Student: The target is a phage protein from Enterococcus: MKFLRVSKYDYKFRDENGKYIRNEWTSYSDIGKKFEGKIFTLDDYKLVELKYINTVLEIAESLDINRFLLTQFEKSRDIDTLIEDNEFLKNMYNNLNKNKQIQLNNIPLVMKLLLREFIWGKLTHEQLVIHFGYDYYLYIGVNKENIENVEQIIKRHDLFYEEKSTSPY

The starting minibinder is: MSERQRFREALKAASEQMFEEHGFRLRDLADDLRIVRRGGRYYVVVLGPLDEYVEEFVELLEEELNR

In silico complex, binder last:
């Protein structure tokens, strides 16, 4: 299985050493802070979050994957610190447990919890593994024969990728 | 507060201080580090030759974890 490191960080803002040169938000907890003279809002955050979610959904559909096992699950942040009032997210948070089977139609809620760092865990399937890194990196593990298809899906959602031999998580 | 959350907060604080002092953050160092859970605690493992930025990041992280 090969890994792709996926993120919102455009290659054109990386210098010759690979350093990302913009002062750009890296987590949900940055909502309300200023970047390049603008307040970073929940709506700004959701636009990028949706790209990550739709990328994973399209990859899973292209591989005929209908469910994942949630492995290495931990509750991390108190759900009462959720910025928006969202009963669906709160209910999902309260009903998750180690090794729960997650149907594909529930992936948007579970990924919101993972990307916003309310929970820790991995989405696991024999053809596709999704690991959630720090600083808004996503690690997508896929079989070699599917790499080019997955790369095209990532590009269609205006995200960027780098090939990695392993996931650091 | 959970151990996972405490570790995340320490990582973010170290990354921000590293950025303020050197212009590098965890985003830029991720290939040189691995996060390992051992005995219910989280550790950072250096994967390559120790350089001054990786070493500084590990030191800042240890300071945050000891606050």
């Amino acid at each position: 299985m090969k890994f792709l490191r996926v993120s919102k960080y455009d290659y054109k803002f990386r210098d010759e050493n690979g350093k990302y040169i913009r002062n750009e938000w890296t987590s949900y907890s940055d909502i309300g802070k200023k970047f390049e003279g603008k307040i970073f809002t929940l709506d700004d955050y959701k636009l990028v979050e949706l790209k990550y979610i739709n990328t994973v959904l399209e990859i899973a559909e292209s591989l005929d994957i209908n469910r994942f096992l949630l492995t290495q699950f931990e509750k991390s942040r108190d759900i009462d610190t959720l910025i928006e009032d969202n009963e669906f997210l709160k209910n999902m948070y309260n009903n998750l447990n180690k090794n729960k089977q997650i149907q594909l139609n529930n992936i948007p809620l579970v990924m919101k919890l993972l990307l916003r760092e309310f929970i820790w865990g991995k989405l696991t399937h024999e053809q596709l593994v999704i690991h959630f890194g720090y600083d808004y990196y996503l690690y997508i593990g896929v079989n070699k024969e599917n790499i080019e298809n997955v790369e095209q899906i990532i590009k269609r959602h205006d995200l960027f990728y780098e090939e990695k031999s392993t996931s650091p998580y | 507060m959970s151990e996972r959350q405490r570790f995340r907060e320490a990582l973010k604080a170290a990354s921000e201080q590293m950025f303020e002092e050197h212009g590098f953050r965890l985003r830029d160092l991720a290939d040189d580090l691995r996060i390992v859970r051992r005995g219910g605690r989280y550790y950072v493992v250096v994967l390559g030759p120790l350089d001054e930025y990786v070493e500084e990041f590990v030191e800042l992280l240890e300071e945050e974890l000891n606050r």

All structures and effects here come from computation, not from experiment.

What happens in the mutant with L29W and A30T?

Tutor: Binder loop residue Leu29 has no stable contact, and Ala30 only grazes target Arg5 and Tyr139. The pair is predicted to improve binding and becomes the running best. Trp29 lies against target Lys19, and the Thr30 backbone hydrogen-bonds to target Tyr169. A broad ring plausibly suits lysine's long carbon chain, though either change could be responsible.

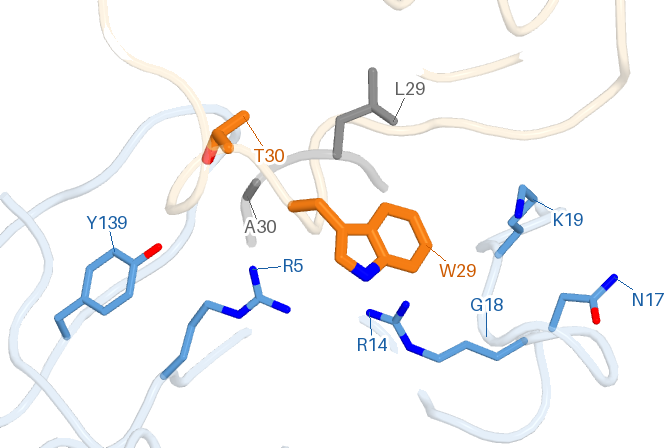
A30T and L29W near target Arg5, Lys19 and Tyr139, with old side chains gray, new ones orange and target residues blue. Each close-up shows one of several predicted models, with close polar atoms joined by dashes; a bond that most other predictions lack is treated as absent in the text.

Student: What about D31R and D32M in the same loop?

Tutor: Asp31 hydrogen-bonds to target Tyr139 and forms a salt bridge with target Lys164, while Asp32 has no lasting partner. Predicted binding is reduced, so both changes are dropped. Met32 finds no partner either, and Arg31 sits near target Arg5, probably replacing attraction with repulsion.

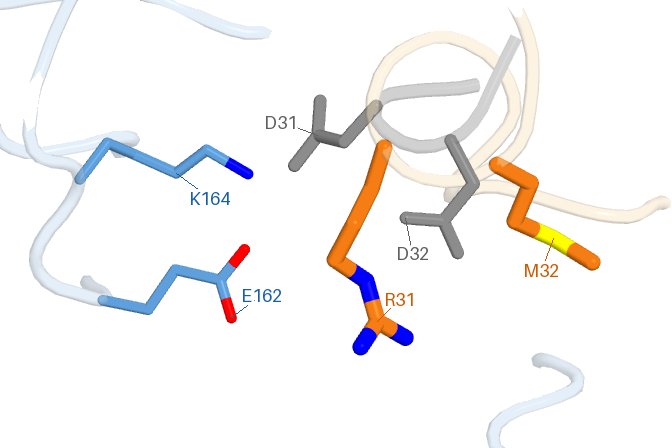
D31R and D32M near target Glu162 and Lys164, with the old binder laid onto the new pose.

Student: And R4Y, R8K and K12S in the first helix?

Tutor: Arg4 pairs with target Glu74, Arg8 rests on target Glu117 and Tyr134, and both touch target Trp120. Lys12 bonds to target Thr26, Ser27 and Asp30. The modelled interface deteriorates sharply, and the mutant is discarded. No reliable pose emerges, so lost charge pairing is only a possible cause.

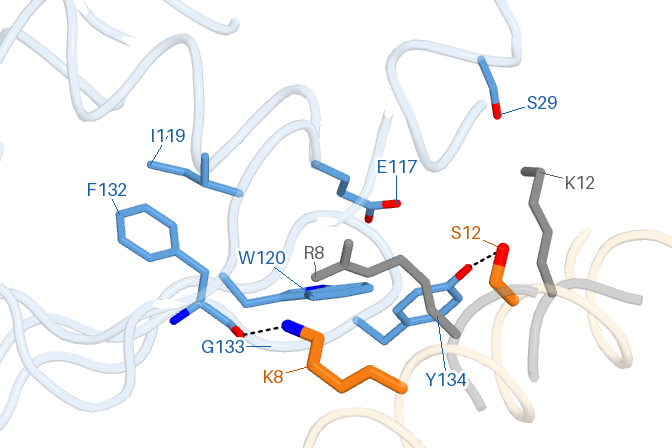
R8K and K12S near target Ser29, Glu117, Trp120 and Tyr134.

Student: How does R8T fare with D28W?

Tutor: Arg8 lies against target Glu117, Trp120 and Tyr134, and loop residue Asp28 pairs with target Arg14. These changes are predicted to impair binding and are not kept. Thr8 retains only the Tyr134 contact, while Trp28 leans on target Gly18 and Lys19. Threonine may be too short to reach Glu117, and tryptophan cannot replace a salt bridge.

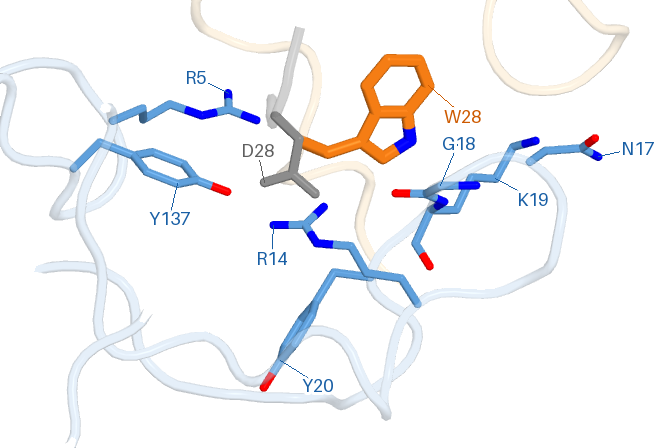
D28W near target Arg14, Gly18 and Lys19.

Student: What do S15Q, R27Y and V46Y do?

Tutor: Ser15 in the first helix and Val46 in the second strand have no stable contacts, while loop residue Arg27 pairs with target Asp135. The modelled interface improves, making this the running best. Gln15 now hydrogen-bonds to Asp135, Tyr27 lies against target Lys19, and Tyr46 stays unengaged. Binder Leu26 also settles onto target Tyr9, Tyr20 and Asp135. The added packing and hydrogen bond may together outweigh the lost salt bridge.

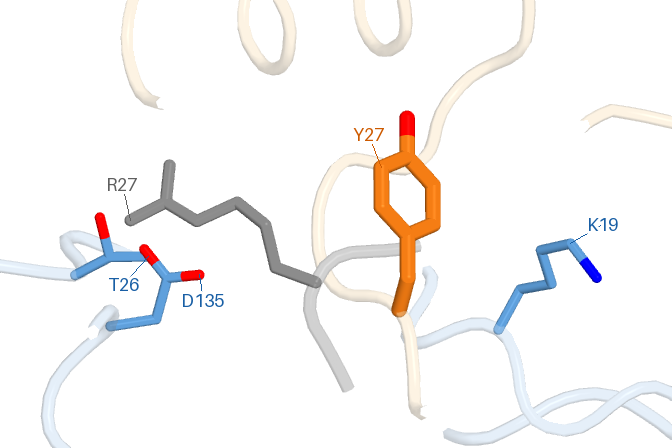
R27Y near target Lys19, Thr26 and Asp135.

Student: What about S2Q, F7E and F19Q?

Tutor: Near the binder's N-terminus, Ser2 brushes target Ser76. In the first helix, Phe7 rests on target Tyr134 and Phe19 on target Asn23. Predicted binding is essentially unchanged, so the running best stays. Gln2 has no steady partner and Gln19 only grazes Asn23, but Glu7 hydrogen-bonds to Tyr134, perhaps offsetting the lost packing.

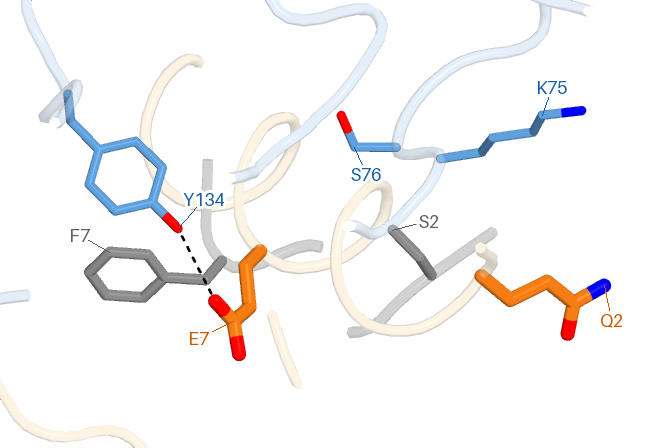
F7E and S2Q near target Lys75, Ser76 and Tyr134.

Student: And F24Y with R34M?

Tutor: Loop residue Phe24 lies against target Lys19, and Arg34 in the first strand just reaches target Pro168. Predicted binding is greatly reduced, and neither change is kept. There is no dependable pose, and those modest contacts don't explain so large a loss.

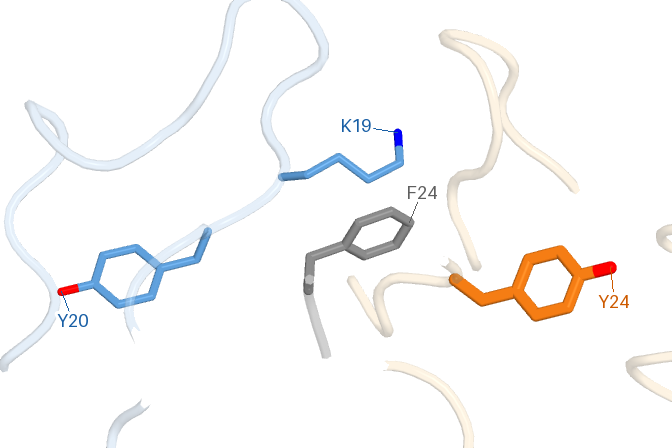
F24Y near target Lys19 and Tyr20, with the mutant laid onto the earlier design's pose.

Student: How about F24M with L26A?

Tutor: Phe24 touches target Lys19, and nearby Leu26 nestles against target Tyr9, Tyr20 and Asp135. The modelled interface deteriorates, leaving the running best in place. Neither new residue holds a contact. Binder Tyr27 moves onto Tyr9 and Tyr20, but apparently cannot make up for the lost hydrophobic packing.

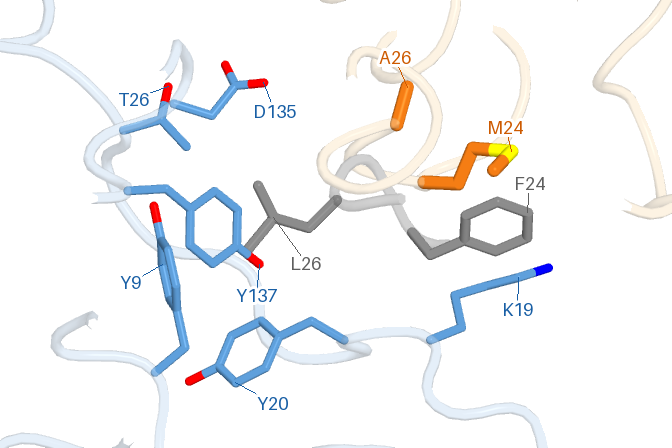
L26A and F24M near target Tyr9, Lys19, Tyr20 and Asp135.

Student: What happens with G23Y, D31V and R34W?

Tutor: Loop residue Gly23 skims target Ile21, and Arg34 skims target Pro168. Asp31 touches that proline and hydrogen-bonds to target Tyr139. The trio is predicted to impair binding severely and is dropped. With no trustworthy pose, I can only suggest crowding by the large rings or loss of aspartate's polar contact.

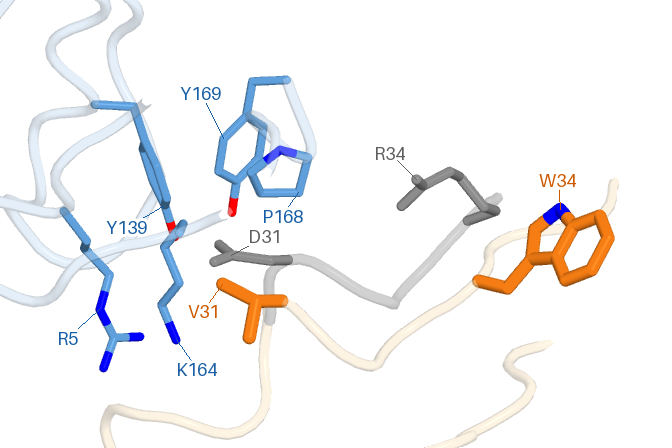
D31V and R34W near target Arg5, Tyr139 and Pro168.

Student: And R4M with R34E?

Tutor: Arg4 forms a salt bridge with target Glu74, hydrogen-bonds to target Tyr134 and rests on target Trp120. Arg34 has its light touch on target Pro168. Predicted binding is much reduced, so the running best stands. Met4 lies against target Ser76, Trp120 and Tyr134, and Glu34 has no stable contact. Packing may be a poor substitute for the salt bridge, though the charge reversal could also matter.

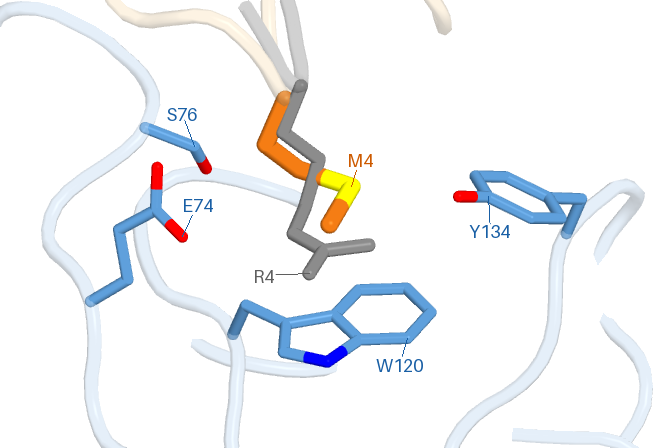
R4M near target Glu74, Ser76, Trp120 and Tyr134.

Student: What about R34M with D51W?

Tutor: Arg34 grazes target Pro168, and loop residue Asp51 pairs with target Lys19. The modelled interface deteriorates greatly, and the mutant is set aside without a reliable pose. Tryptophan cannot keep that salt bridge, but the repeated large losses also suggest that Arg34 matters more than its contact implies.

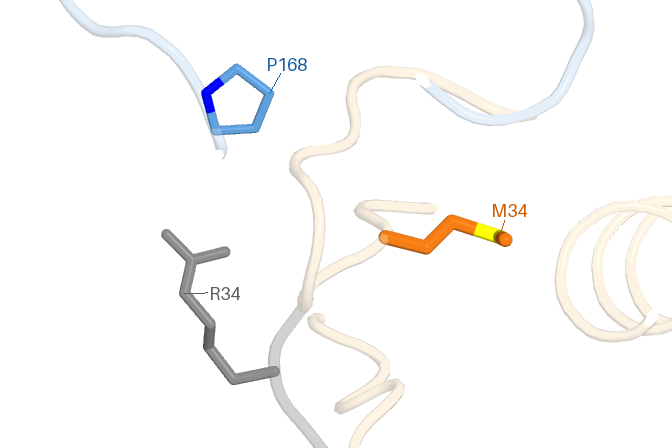
R34M near target Pro168, with the mutant laid onto the earlier design's pose.

Student: How do Q15I and L26I fare?

Tutor: Gln15 hydrogen-bonds to target Asp135, and Leu26 fits against target Tyr9, Tyr20 and Asp135. This pair is predicted to impair binding greatly and is discarded. Its placement is uncertain. Isoleucine's side chain cannot hydrogen-bond, and its branch near the backbone may fit poorly where leucine sat.

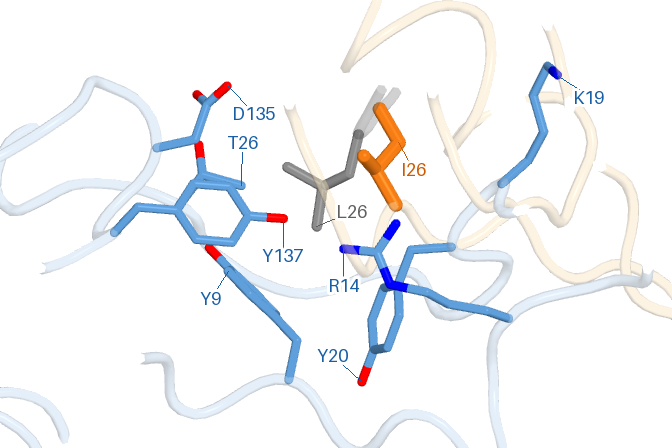
L26I near target Tyr9, Tyr20 and Asp135, with the mutant laid onto the earlier design's pose.

Student: And Q15A with G23I?

Tutor: Gln15 has its bond to target Asp135, and Gly23 lightly touches target Ile21. Predicted binding is sharply reduced, so neither is carried forward. No convincing pose appears. Alanine cannot make the hydrogen bond, and isoleucine may restrict a turn that glycine allows.

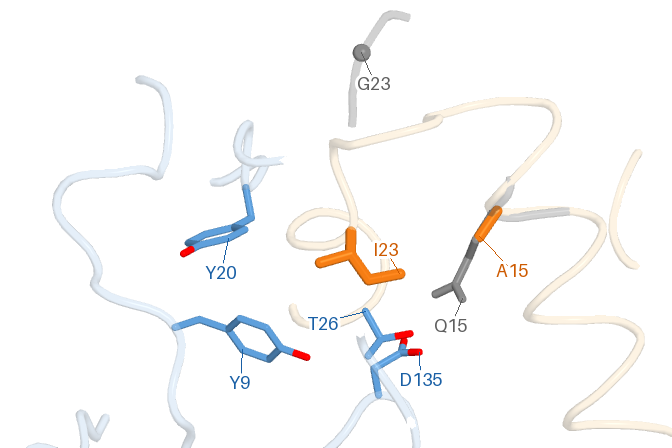
Q15A and G23I near target Tyr20 and Asp135, with the mutant laid onto the earlier design's pose.

Student: What do R8I and R25Y do?

Tutor: In the running best, Arg8 pairs with target Glu117 and Asp135 and rests on target Tyr134. Loop residue Arg25 hydrogen-bonds to target Asn23. The modelled interface deteriorates severely, and both changes are dropped. The pose is unresolved, but isoleucine would offer those acidic groups no polar partner.

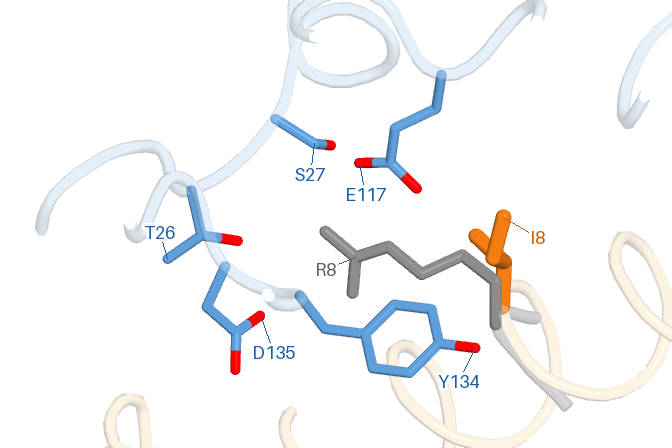
R8I near target Glu117, Tyr134 and Asp135, with the mutant laid onto the earlier design's pose.

Student: What about F19R, D51T and Y53N?

Tutor: Binder Phe19 rests on target Asn23. Target Lys19 pairs with Asp51 and lies against Tyr53 of the binder's second helix. Predicted binding is greatly reduced, and the running best holds. No pose can be trusted, though removing two partners of that lysine is a plausible cause.

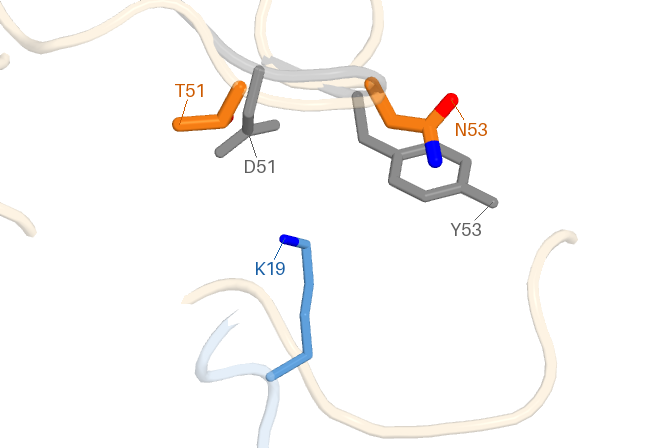
D51T and Y53N near target Lys19, with the mutant laid onto the earlier design's pose.

Student: And R4M, F7L and R25N?

Tutor: Arg4 engages target Glu74, Trp120 and Tyr134, Phe7 touches that same tyrosine, and Arg25 bonds to target Asn23. The changes are predicted to impair binding and are not kept. The pose shifts, with Asn25 hydrogen-bonding to target Asn23, Glu24, Thr26 and Asp30, while Met4 and Leu7 lose contact. The new bonds seem not to repay the loosened helix.

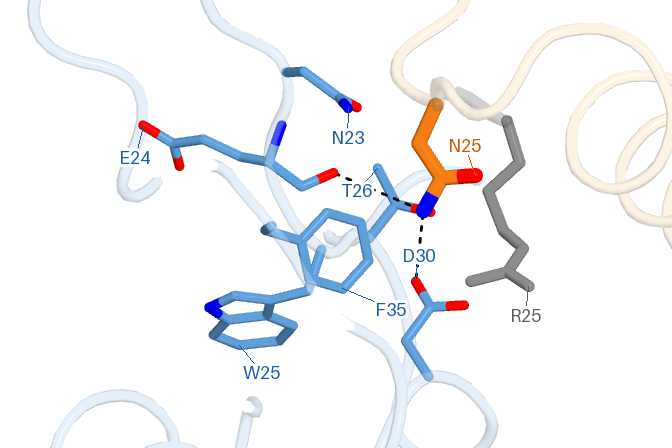
R25N near target Asn23, Glu24, Thr26 and Asp30, with the old binder laid onto the new pose.

Student: How does F24Y fare with D51Q?

Tutor: Both old residues meet target Lys19, Phe24 through packing and Asp51 through a salt bridge. Predicted binding is reduced, so the running best remains. Tyr24 keeps the packing, but Gln51 loses contact. The missing charge may be the cost, although binder Glu52 takes over the salt bridge, so the contacts don't fully explain it.

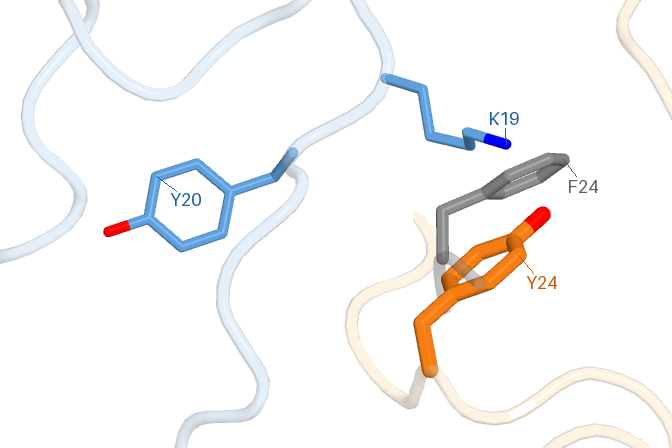
F24Y near target Lys19 and Tyr20.

Student: What about F7I with Q15L?

Tutor: Phe7 lies against target Tyr134, and Gln15 bonds to neighbouring Asp135. The modelled interface deteriorates sharply, and the mutant is dropped with no dependable pose. Like isoleucine and alanine, leucine at position 15 lacks glutamine's amide, which suggests the hydrogen bond matters, though each comes with another change.

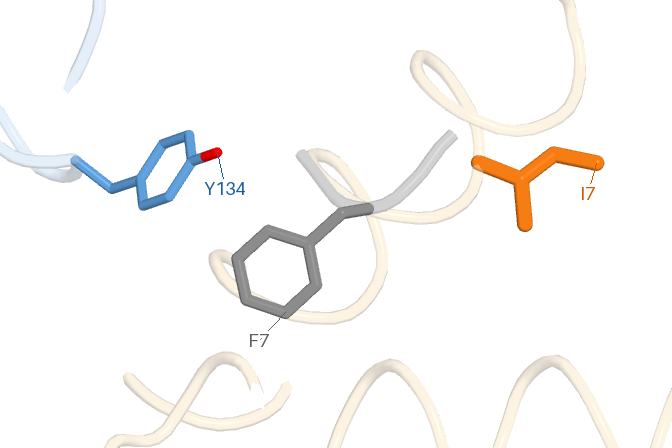
F7I near target Tyr134, with the mutant laid onto the earlier design's pose.

Student: And R8Q, E16Q and D32E?

Tutor: Arg8 pairs with target Glu117 and Asp135 and touches target Tyr134. Glu16 in the first helix and Asp32 in the loop have no stable contacts. Predicted binding is improved, and this becomes the running best. Gln8 hydrogen-bonds to target Arg77 and Glu117 while staying against Tyr134. Glu32 reaches target Lys164, Gln16 remains free, and binder Glu9 gains a salt bridge with Arg77. An amide may suit a spot between opposite charges, and glutamate's extra length probably helps, but neither effect is isolated.

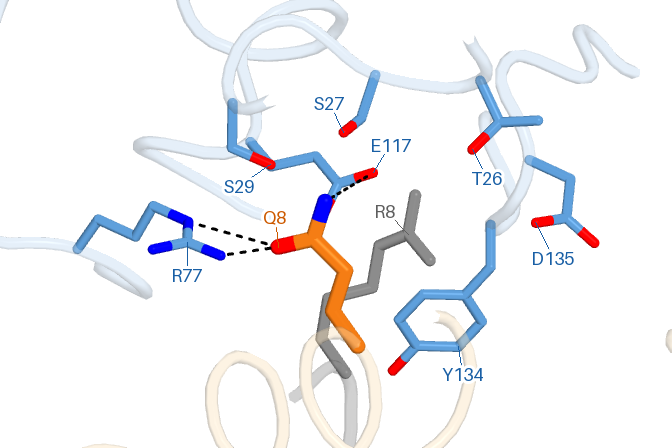
R8Q near target Arg77, Glu117 and Tyr134.

Student: Which design is best overall?

Tutor: The one carrying R8Q, S15Q, E16Q, R27Y, L29W, A30T, D32E and V46Y. Its predicted binding is greatly improved over the start, and its interface is modelled with confidence.

Its sequence is: MSERQRFQEALKAAQQQMFEEHGFRLYDWTDELRIVRRGGRYYVVYLGPLDEYVEEFVELLEEELNR

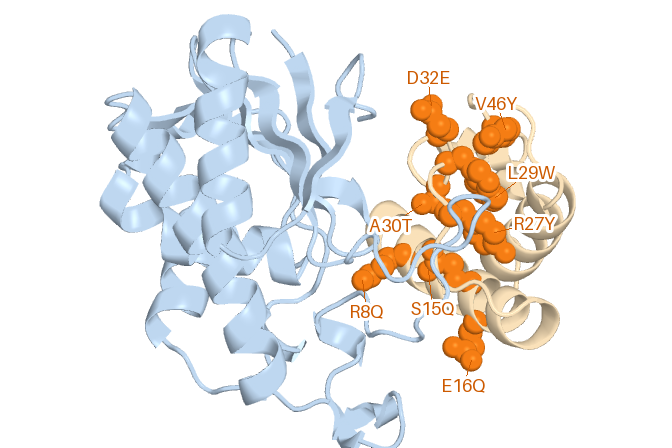
The whole final complex, with the target pale blue, the binder pale orange and side chains that differ from the start as orange spheres.

Student: So what does this target want from a binder?

Tutor: Every mutant combines changes, so preferences at single positions are inferences. Along the binder's first helix, the predictions favor long polar side chains: Arg4 for target Glu74, Gln8 between target Arg77 and Glu117, Lys12 for target Asp30, and Gln15 for target Asp135. Binder Phe7 and Leu11 add packing against target Tyr134.

In the following loop, they favor Leu26 against target Tyr9 and Tyr20, and acids at binder positions 28, 31 and 32 facing target Arg14, Arg5 and Lys164. Around target Lys19, they favor the binder's aromatic Phe24, Tyr27 and Tyr53, with Asp51 supplying the opposite charge.

They weigh against a positive charge at binder position 31, nonpolar residues at 4, 8 or 15, and a smaller or differently branched side chain at 26. They also favor keeping binder Gly23 and Arg34: although their contacts are modest, every mutant replacing either has greatly reduced predicted binding.